The target was an HTH arsR-type domain-containing protein: MNVSSGETETAAGQPEGATSSLARLLIDRDEAERLAAVLKAIADPTRLQLLRLIERAPAGEACVADLTDCLGLRQPTVSHHLKVMTEAGLLTRERRGTWVWYAVDRGGLHRVRDILDRAA

The starting antibody Fv, numbered sequentially along each chain: VH: EVQLVQSGAEVKKPGASVKVSCKASGYTFTSYFIHWVRQAPGQGLEWIGGIFPGDGKTFYRRKFQGRVTMTADTSTSTVYMELSSLRSEDTAVYYCARQPLTGDAFDYWGQGTLVTVSS VL: DVQVTQSPSSLSASVGDRVTITCRSSESIIFYDGYNALSWYLHKPGKAPQLLIYEASNRASGVPDRFSGSGSGTDFTLTISSLQPEDFATYYCQQGSNGLITFGQGTKVEIK

The two are predicted to dock like this:
Amino acid sequence: MNVSSGETETAAGQPEGATSSLARLLIDRDEAERLAAVLKAIADPTRLQLLRLIERAPAGEACVADLTDCLGLRQPTVSHHLKVMTEAGLLTRERRGTWVWYAVDRGGLHRVRDILDRAA
Amino acid sequence: EVQLVQSGAEVKKPGASVKVSCKASGYTFTSYFIHWVRQAPGQGLEWIGGIFPGDGKTFYRRKFQGRVTMTADTSTSTVYMELSSLRSEDTAVYYCARQPLTGDAFDYWGQGTLVTVSS
Amino acid sequence: DVQVTQSPSSLSASVGDRVTITCRSSESIIFYDGYNALSWYLHKPGKAPQLLIYEASNRASGVPDRFSGSGSGTDFTLTISSLQPEDFATYYCQQGSNGLITFGQGTKVEIK
């Protein structure tokens, strides 16, 4: 196998002695991946509509039935979008009886705003 | 003791409307769903819809959408179901039933209200 | 809509018999949190339905332990371990996923 510490320079993409002033500006890869996932979850017309509907709903929450009715889409389609948004950390959910209710995750939306503000 | 007491039997002509009441007692009225289920002669149980009295939100089976209206009066702890444009196939016993927020099962049922639709 | 189908539609049995009724849903009825939205009811003419089993396997309060439920996802079973005279009735399963309530067509248990 590989020799120990003496050959770490063989790790492609690990520049040794990178002293460029731009390197200090490099966003952490894990943070970039997390941001990209959240932005991908928002980058859809239906998901933008869902985000707005839920954010503006009474008490900041809406059930899947109302969201489906508002959009005029089939429930499996709306449920898929809500799942994508929830897994990305944009929404929270709670089961009440036979319905699932969704609310905007304050932390998730705050992170998106903060990152976009810094990039501007 | 949880009780759901329904209004009495009704006889209606086709095209009319019927309004059945369900008075709840023995629990916090605004914290549980109330659903309506019917059984036509020789048929199984059929869900119509439900209401959450805490906020008045309703959920209707698509088959009944446009013909059914459910309301709740928190001052009397009573739920109403109104079914319009009655047909002979709407002849059935109509039940109200309570559903907890934590589940989907109906734990307490009203005694049933026979609605007969005949010319 | 999720459909639920009971089997059999009817059966004849004697007091003391073990009775098994199945309920099959057209798609999985488990919520995101693992909740199985399947219930069983007993219904006699002239009476309101009576809840027997909720969440697939939990007996409702006051229900004798001869009644048991099992299954998950799409396939569910109600078992009466030793049929009693008061158990001759029609049994319904109910699913409650995705905001909809659907009953099976019923299973009539008759005296042999």

Every structure and change in binding described here was computed rather than measured.

## VH D104T

The swap put threonine in place of VH Asp104, a CDR-H3 residue that only grazed the target's Thr98. In short, D104T likely gave much better binding.

The threonine packed against the target's Thr98, which also gained a backbone-to-backbone hydrogen bond with VL Asn98. A neutral side chain with a methyl group probably suited this spot better than a carboxylate, which is costly to strip of water. The mutant became the working design.

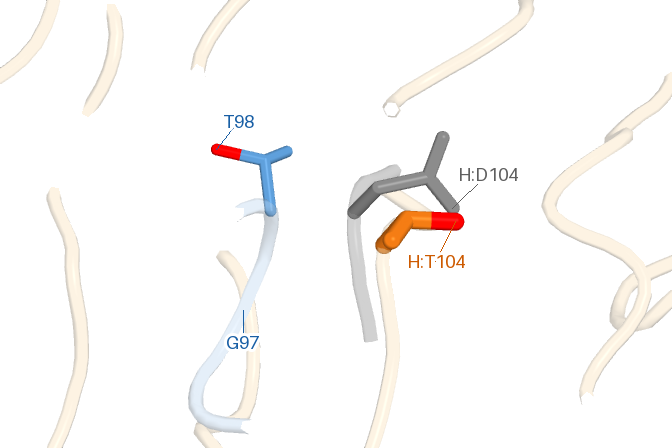
VH D104T beside target Gly97 and Thr98, with the old side chain in gray, the new one in orange and the target's residues in blue. Dashes in these pictures mark polar contacts in a single prediction; the text goes by what most predictions agree on, which may be fewer bonds.

## VL G99E

VL Gly99 in CDR-L3, whose backbone hydrogen-bonded to that of the target's Thr98, was changed to glutamate. Of note, G99E was predicted to weaken affinity for the target greatly.

The mutant could not be placed on the target with confidence and was set aside. Glycine lets two backbones approach closely, and a long, charged side chain may have prevented that.

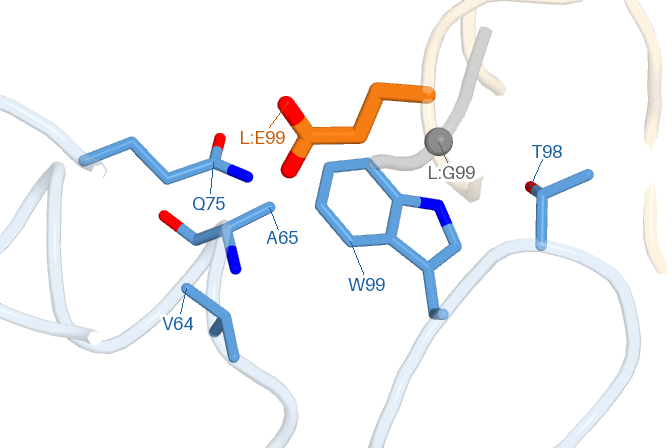
VL G99E, overlaid on the earlier pose, with target Val64, Ala65, Gln75, Thr98 and Trp99.

## VL N98H

Histidine replaced VL Asn98, which hydrogen-bonded to the target's Gln75 and, backbone to backbone, to its Thr98. The prediction flagged N98H as possibly neutral for affinity.

The backbone bond survived while the bond to Gln75 disappeared, suggesting that the latter contributed little. The working design kept asparagine.

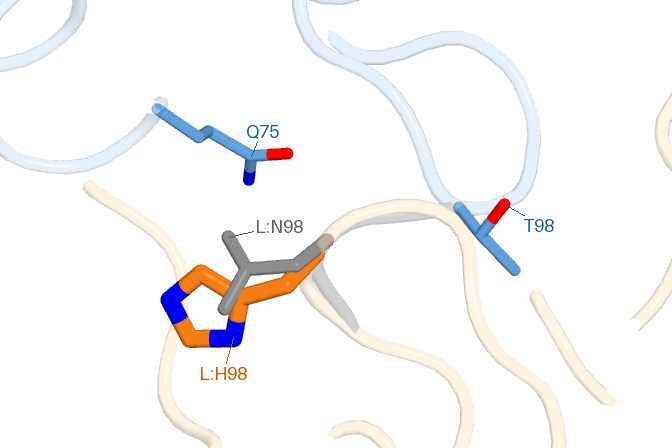
VL N98H with target Gln75 and Thr98.

## VL G96E

VL Gly96, a CDR-L3 residue in faint contact with the target's Thr98, was swapped for glutamate. Relative to the working design, predicted affinity after G96E fell sharply.

No reliable model of the complex emerged, and the swap was dropped. The glycine's sparse contacts may have concealed a space too tight for a side chain, or a loop shape that depended on glycine.

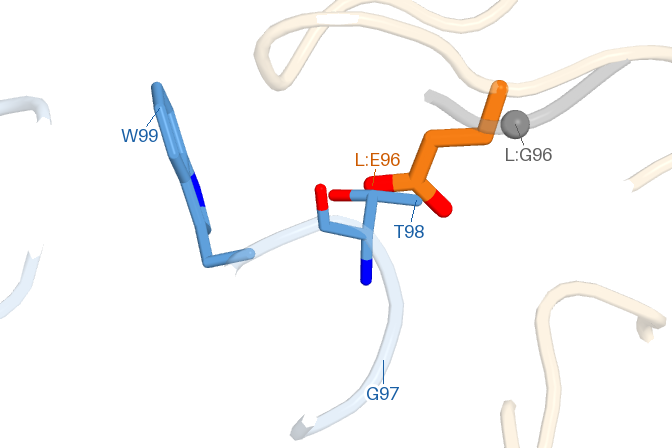
VL G96E, overlaid on the earlier pose, with target Gly97, Thr98 and Trp99.

## VL Y35V

In CDR-L1, VL Tyr35 lay against the target's Arg95 and was replaced by valine. When Y35V was introduced, modelled binding held about steady.

Valine still reached Arg95, so the aromatic ring seemed dispensable. In CDR-L3, the backbones of VL Asn98 and Gly99 gained hydrogen bonds to the target's Gln75 and Thr98 respectively, and VL Leu100 met its Trp99, while VL Asn98 lost its backbone bond to Thr98. The swap was not retained.

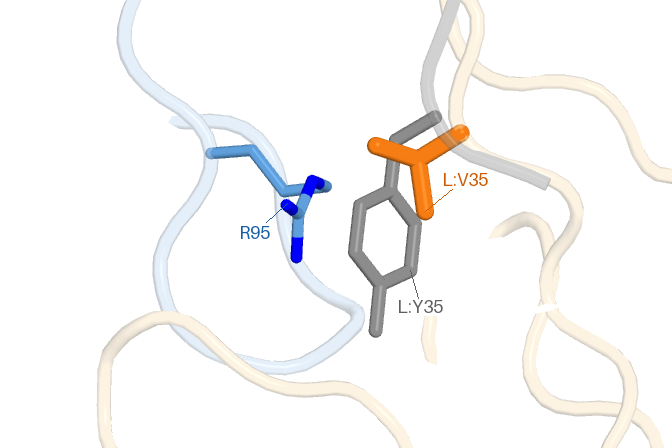
VL Y35V with target Arg95.

## VL D33Y

VL Asp33 in CDR-L1, which formed a salt bridge with the target's Arg95, became tyrosine. Put briefly, D33Y likely meant much worse binding.

The mutant's placement was too uncertain to show new contacts. The swap presumably deprived Arg95 of its countercharge and added bulk where three aromatic VL residues already surrounded it. Aspartate stayed.

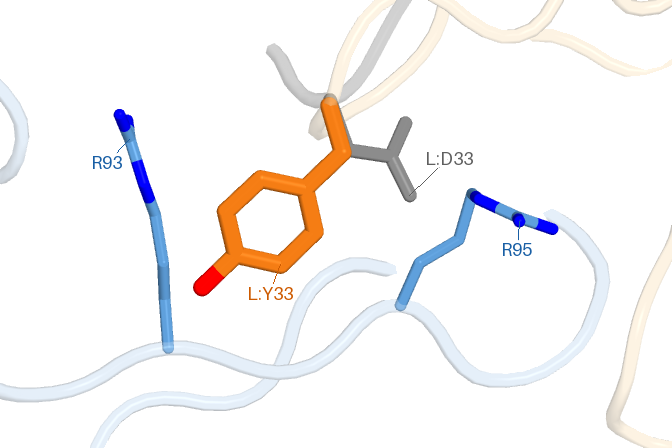
VL D33Y, superposed on the earlier pose, with target Arg93 and Arg95.

## VH F33H

Histidine took the place of VH Phe33, a CDR-H1 residue resting on the target's Arg96 and Gly97. The point to note for F33H was an improvement in predicted affinity.

The histidine packed against the target's Trp99 instead, joined by VH His35. VH Gln99 gained contact with the target's Gly97 and a hydrogen bond to its Thr98, which in turn lost its packing with VH Thr104 and its backbone bond with VL Asn98. The smaller, more polar ring may have let the target's loop settle differently against VH. This mutant became the working design, now carrying VH F33H/D104T.

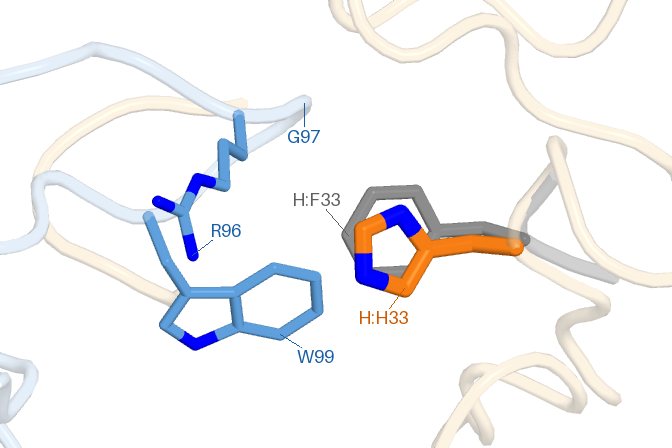
VH F33H with target Arg96, Gly97 and Trp99.

## VL Y35W

VL Tyr35, still lying against the target's Arg95, was swapped for tryptophan. Computation flagged Y35W for a possible large loss of affinity.

No trustworthy bound arrangement was found, and tyrosine was kept. Since the smaller valine had been tolerated, the likeliest explanation was that the double ring crowded Arg95 or the binder residues around it.

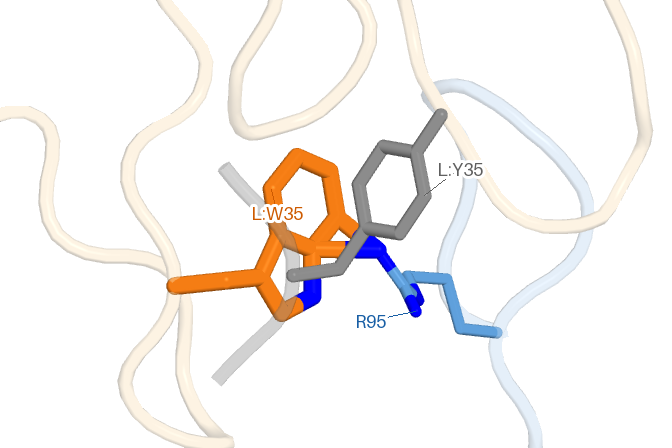
VL Y35W with target Arg95.

## VL G96H

This mutant placed histidine at VL Gly96, which just brushed the target's Thr98. Following G96H, computed affinity dropped far below that of the working design.

The complex could not be modelled with confidence, and glycine remained. Glutamate and histidine differ in charge and shape, so their shared outcome pointed to a lack of room or a need for glycine's backbone freedom.

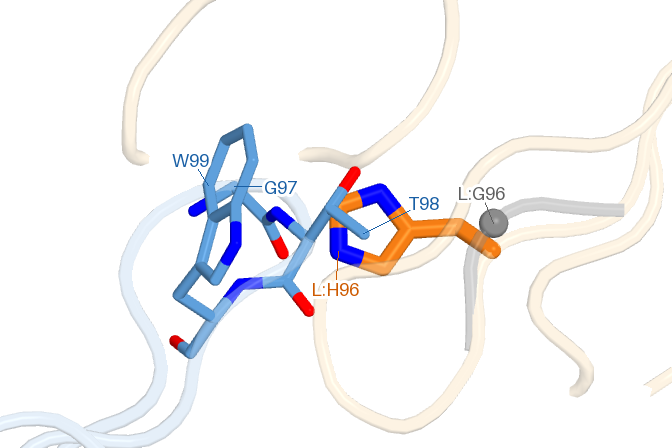
VL G96H, superposed on the earlier pose, with target Gly97, Thr98 and Trp99.

## VL L100T

VL Leu100 in CDR-L3, which made only marginal contact with the target's Thr98, was changed to threonine. Introducing L100T gave tighter predicted binding.

Threonine touched Thr98 just as lightly, but its neighbours' contacts changed. The backbones of VL Gly96 and Gly99 gained hydrogen bonds to the target's Thr98 and Trp99 respectively, while VL Ile101 eased away from Thr98. The benefit was probably indirect, with the short, branched side chain favoring a loop shape that presented the backbone better. The swap joined the working design.

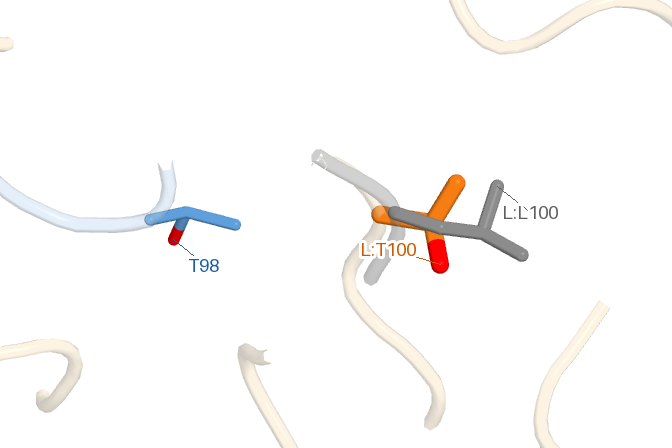
VL L100T with target Thr98.

## VL Y35H

Histidine was substituted for VL Tyr35, whose partner remained the target's Arg95. The short account of Y35H was that binding likely changed little.

Histidine kept the packing and added a hydrogen bond to Arg95. That bond may only have repaid the cost of taking polar groups out of water. Like valine, histidine apparently fitted within the available space. The working design retained tyrosine.

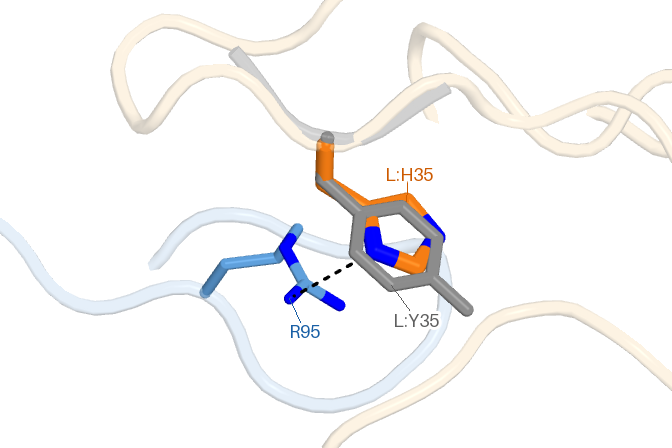
VL Y35H with target Arg95.

## VL G99E with VH F33H/D104T and VL L100T

Glutamate again replaced VL Gly99, whose backbone now hydrogen-bonded to both Thr98 and Trp99 of the target. In this setting, the result to note was a severe weakening of predicted affinity.

Once more there was no dependable pose, and the swap was discarded. The repeat suggested that the close backbone approach still excluded glutamate, although the effects of size and charge could not be separated.

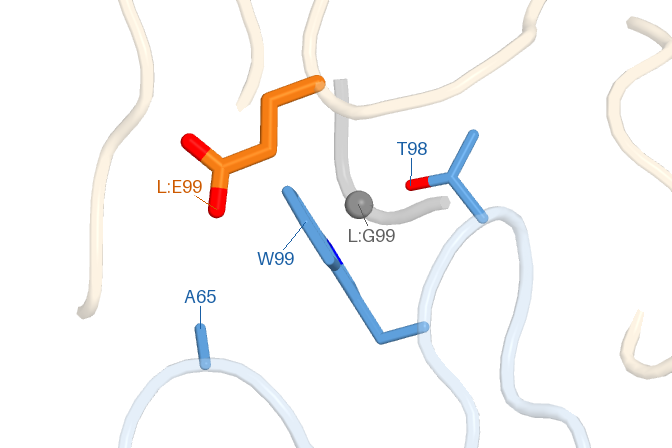
VL G99E with target Ala65, Thr98 and Trp99.

## VH G103Q

VH Gly103 in CDR-H3, which skimmed the target's Arg95 and Gly97, became glutamine. The model flagged G103Q as a possible loss of affinity.

Glutamine made only glancing contact with those residues and the target's Thr98, and the backbone of VL Gly96 lost its hydrogen bond to Thr98. The added side chain may have disturbed the fit without supplying a useful interaction of its own. It was not carried forward.

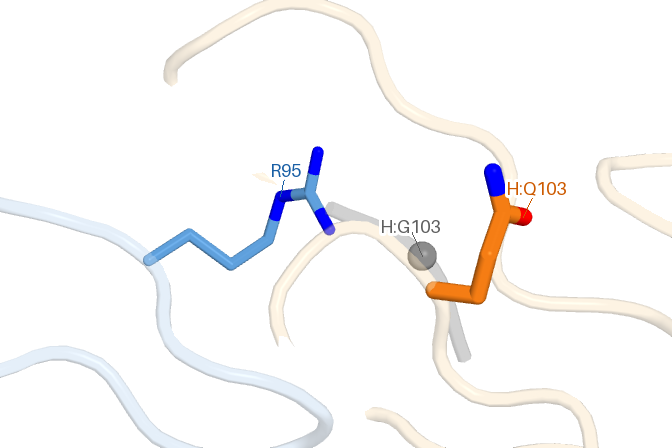
VH G103Q with target Arg95.

## VL N98D

Aspartate replaced VL Asn98, which by now held the target's Gln75 through a backbone hydrogen bond. With the working design as reference, expected affinity after N98D was roughly maintained.

Aspartate kept that bond, packed against the target's Val100 and hydrogen-bonded to its backbone. VL Ile101 also regained its packing with the target's Thr98. However, VL Gly96 and Gly99 lost the backbone bonds that had appeared with L100T, so gains and losses plausibly cancelled. Asparagine stayed.

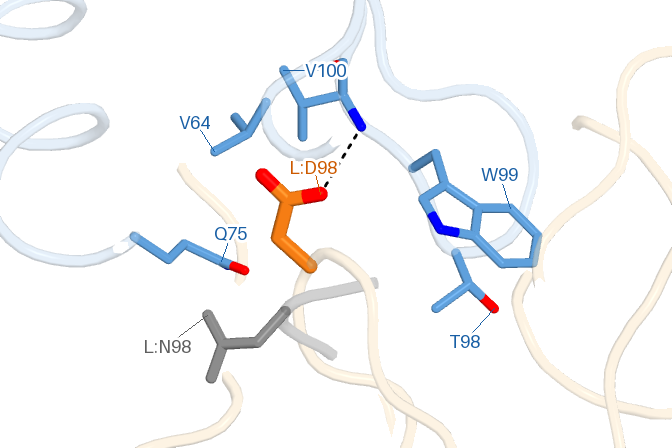
VL N98D with target Val64, Gln75, Thr98, Trp99 and Val100.

## VL I101D

VL Ile101 in CDR-L3, only lightly in touch with the target's Thr98, was swapped for aspartate. In brief, I101D likely made binding much worse.

No confident complex was obtained, and so slight an original contact did not explain the loss. Isoleucine may have supported the loop through hydrophobic packing that a carboxylate could not supply. The swap was left out.

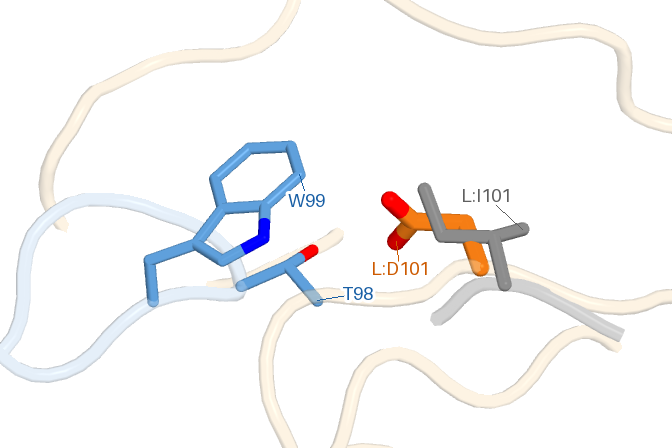
VL I101D, overlaid on the earlier pose, with target Thr98 and Trp99.

## What the predictions favored

The best design overall carried VH F33H/D104T and VL L100T: VH: EVQLVQSGAEVKKPGASVKVSCKASGYTFTSYHIHWVRQAPGQGLEWIGGIFPGDGKTFYRRKFQGRVTMTADTSTSTVYMELSSLRSEDTAVYYCARQPLTGTAFDYWGQGTLVTVSS VL: DVQVTQSPSSLSASVGDRVTITCRSSESIIFYDGYNALSWYLHKPGKAPQLLIYEASNRASGVPDRFSGSGSGTDFTLTISSLQPEDFATYYCQQGSNGTITFGQGTKVEIK

It was predicted to bind far better than the starting design, with moderate confidence in the modelled interface.

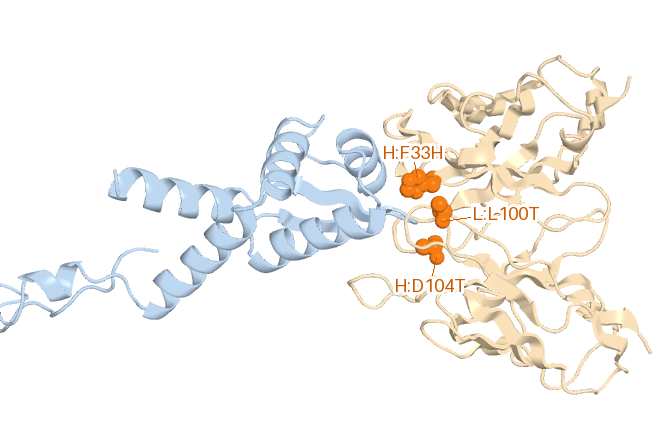
The whole final complex, with the target in pale blue, the binder in pale orange and the side chains that differ from the start as orange spheres.

The predictions favored a binder that gripped the target's two strands and connecting loop from Arg93 to Trp101. The target's Arg95 called for a negative charge at VL Asp33, flanked by the rings of VL Phe31 and Tyr32, which also covered its Val100. VL position 35 accepted tyrosine, valine or histidine. The target's Trp99 sat among the rings of VH His33, His35, Trp47 and Phe59, with histidine preferred to phenylalanine at VH position 33. VH Lys57 supplied a positive charge for the target's Asp66 and lay against its Trp101.

Around the target's Gly97 and Thr98, recognition rested largely on hydrogen bonds from the backbones of VH Leu101, VL Gly96 and VL Gly99. Here the predictions favored small, neutral residues: threonine at VH 104 and VL 100, and glycine at VH 103, VL 96 and VL 99. They disfavored bulky replacements for those glycines, tryptophan at VL 35, tyrosine in place of VL Asp33, and an acid in place of the hydrophobic VL Ile101.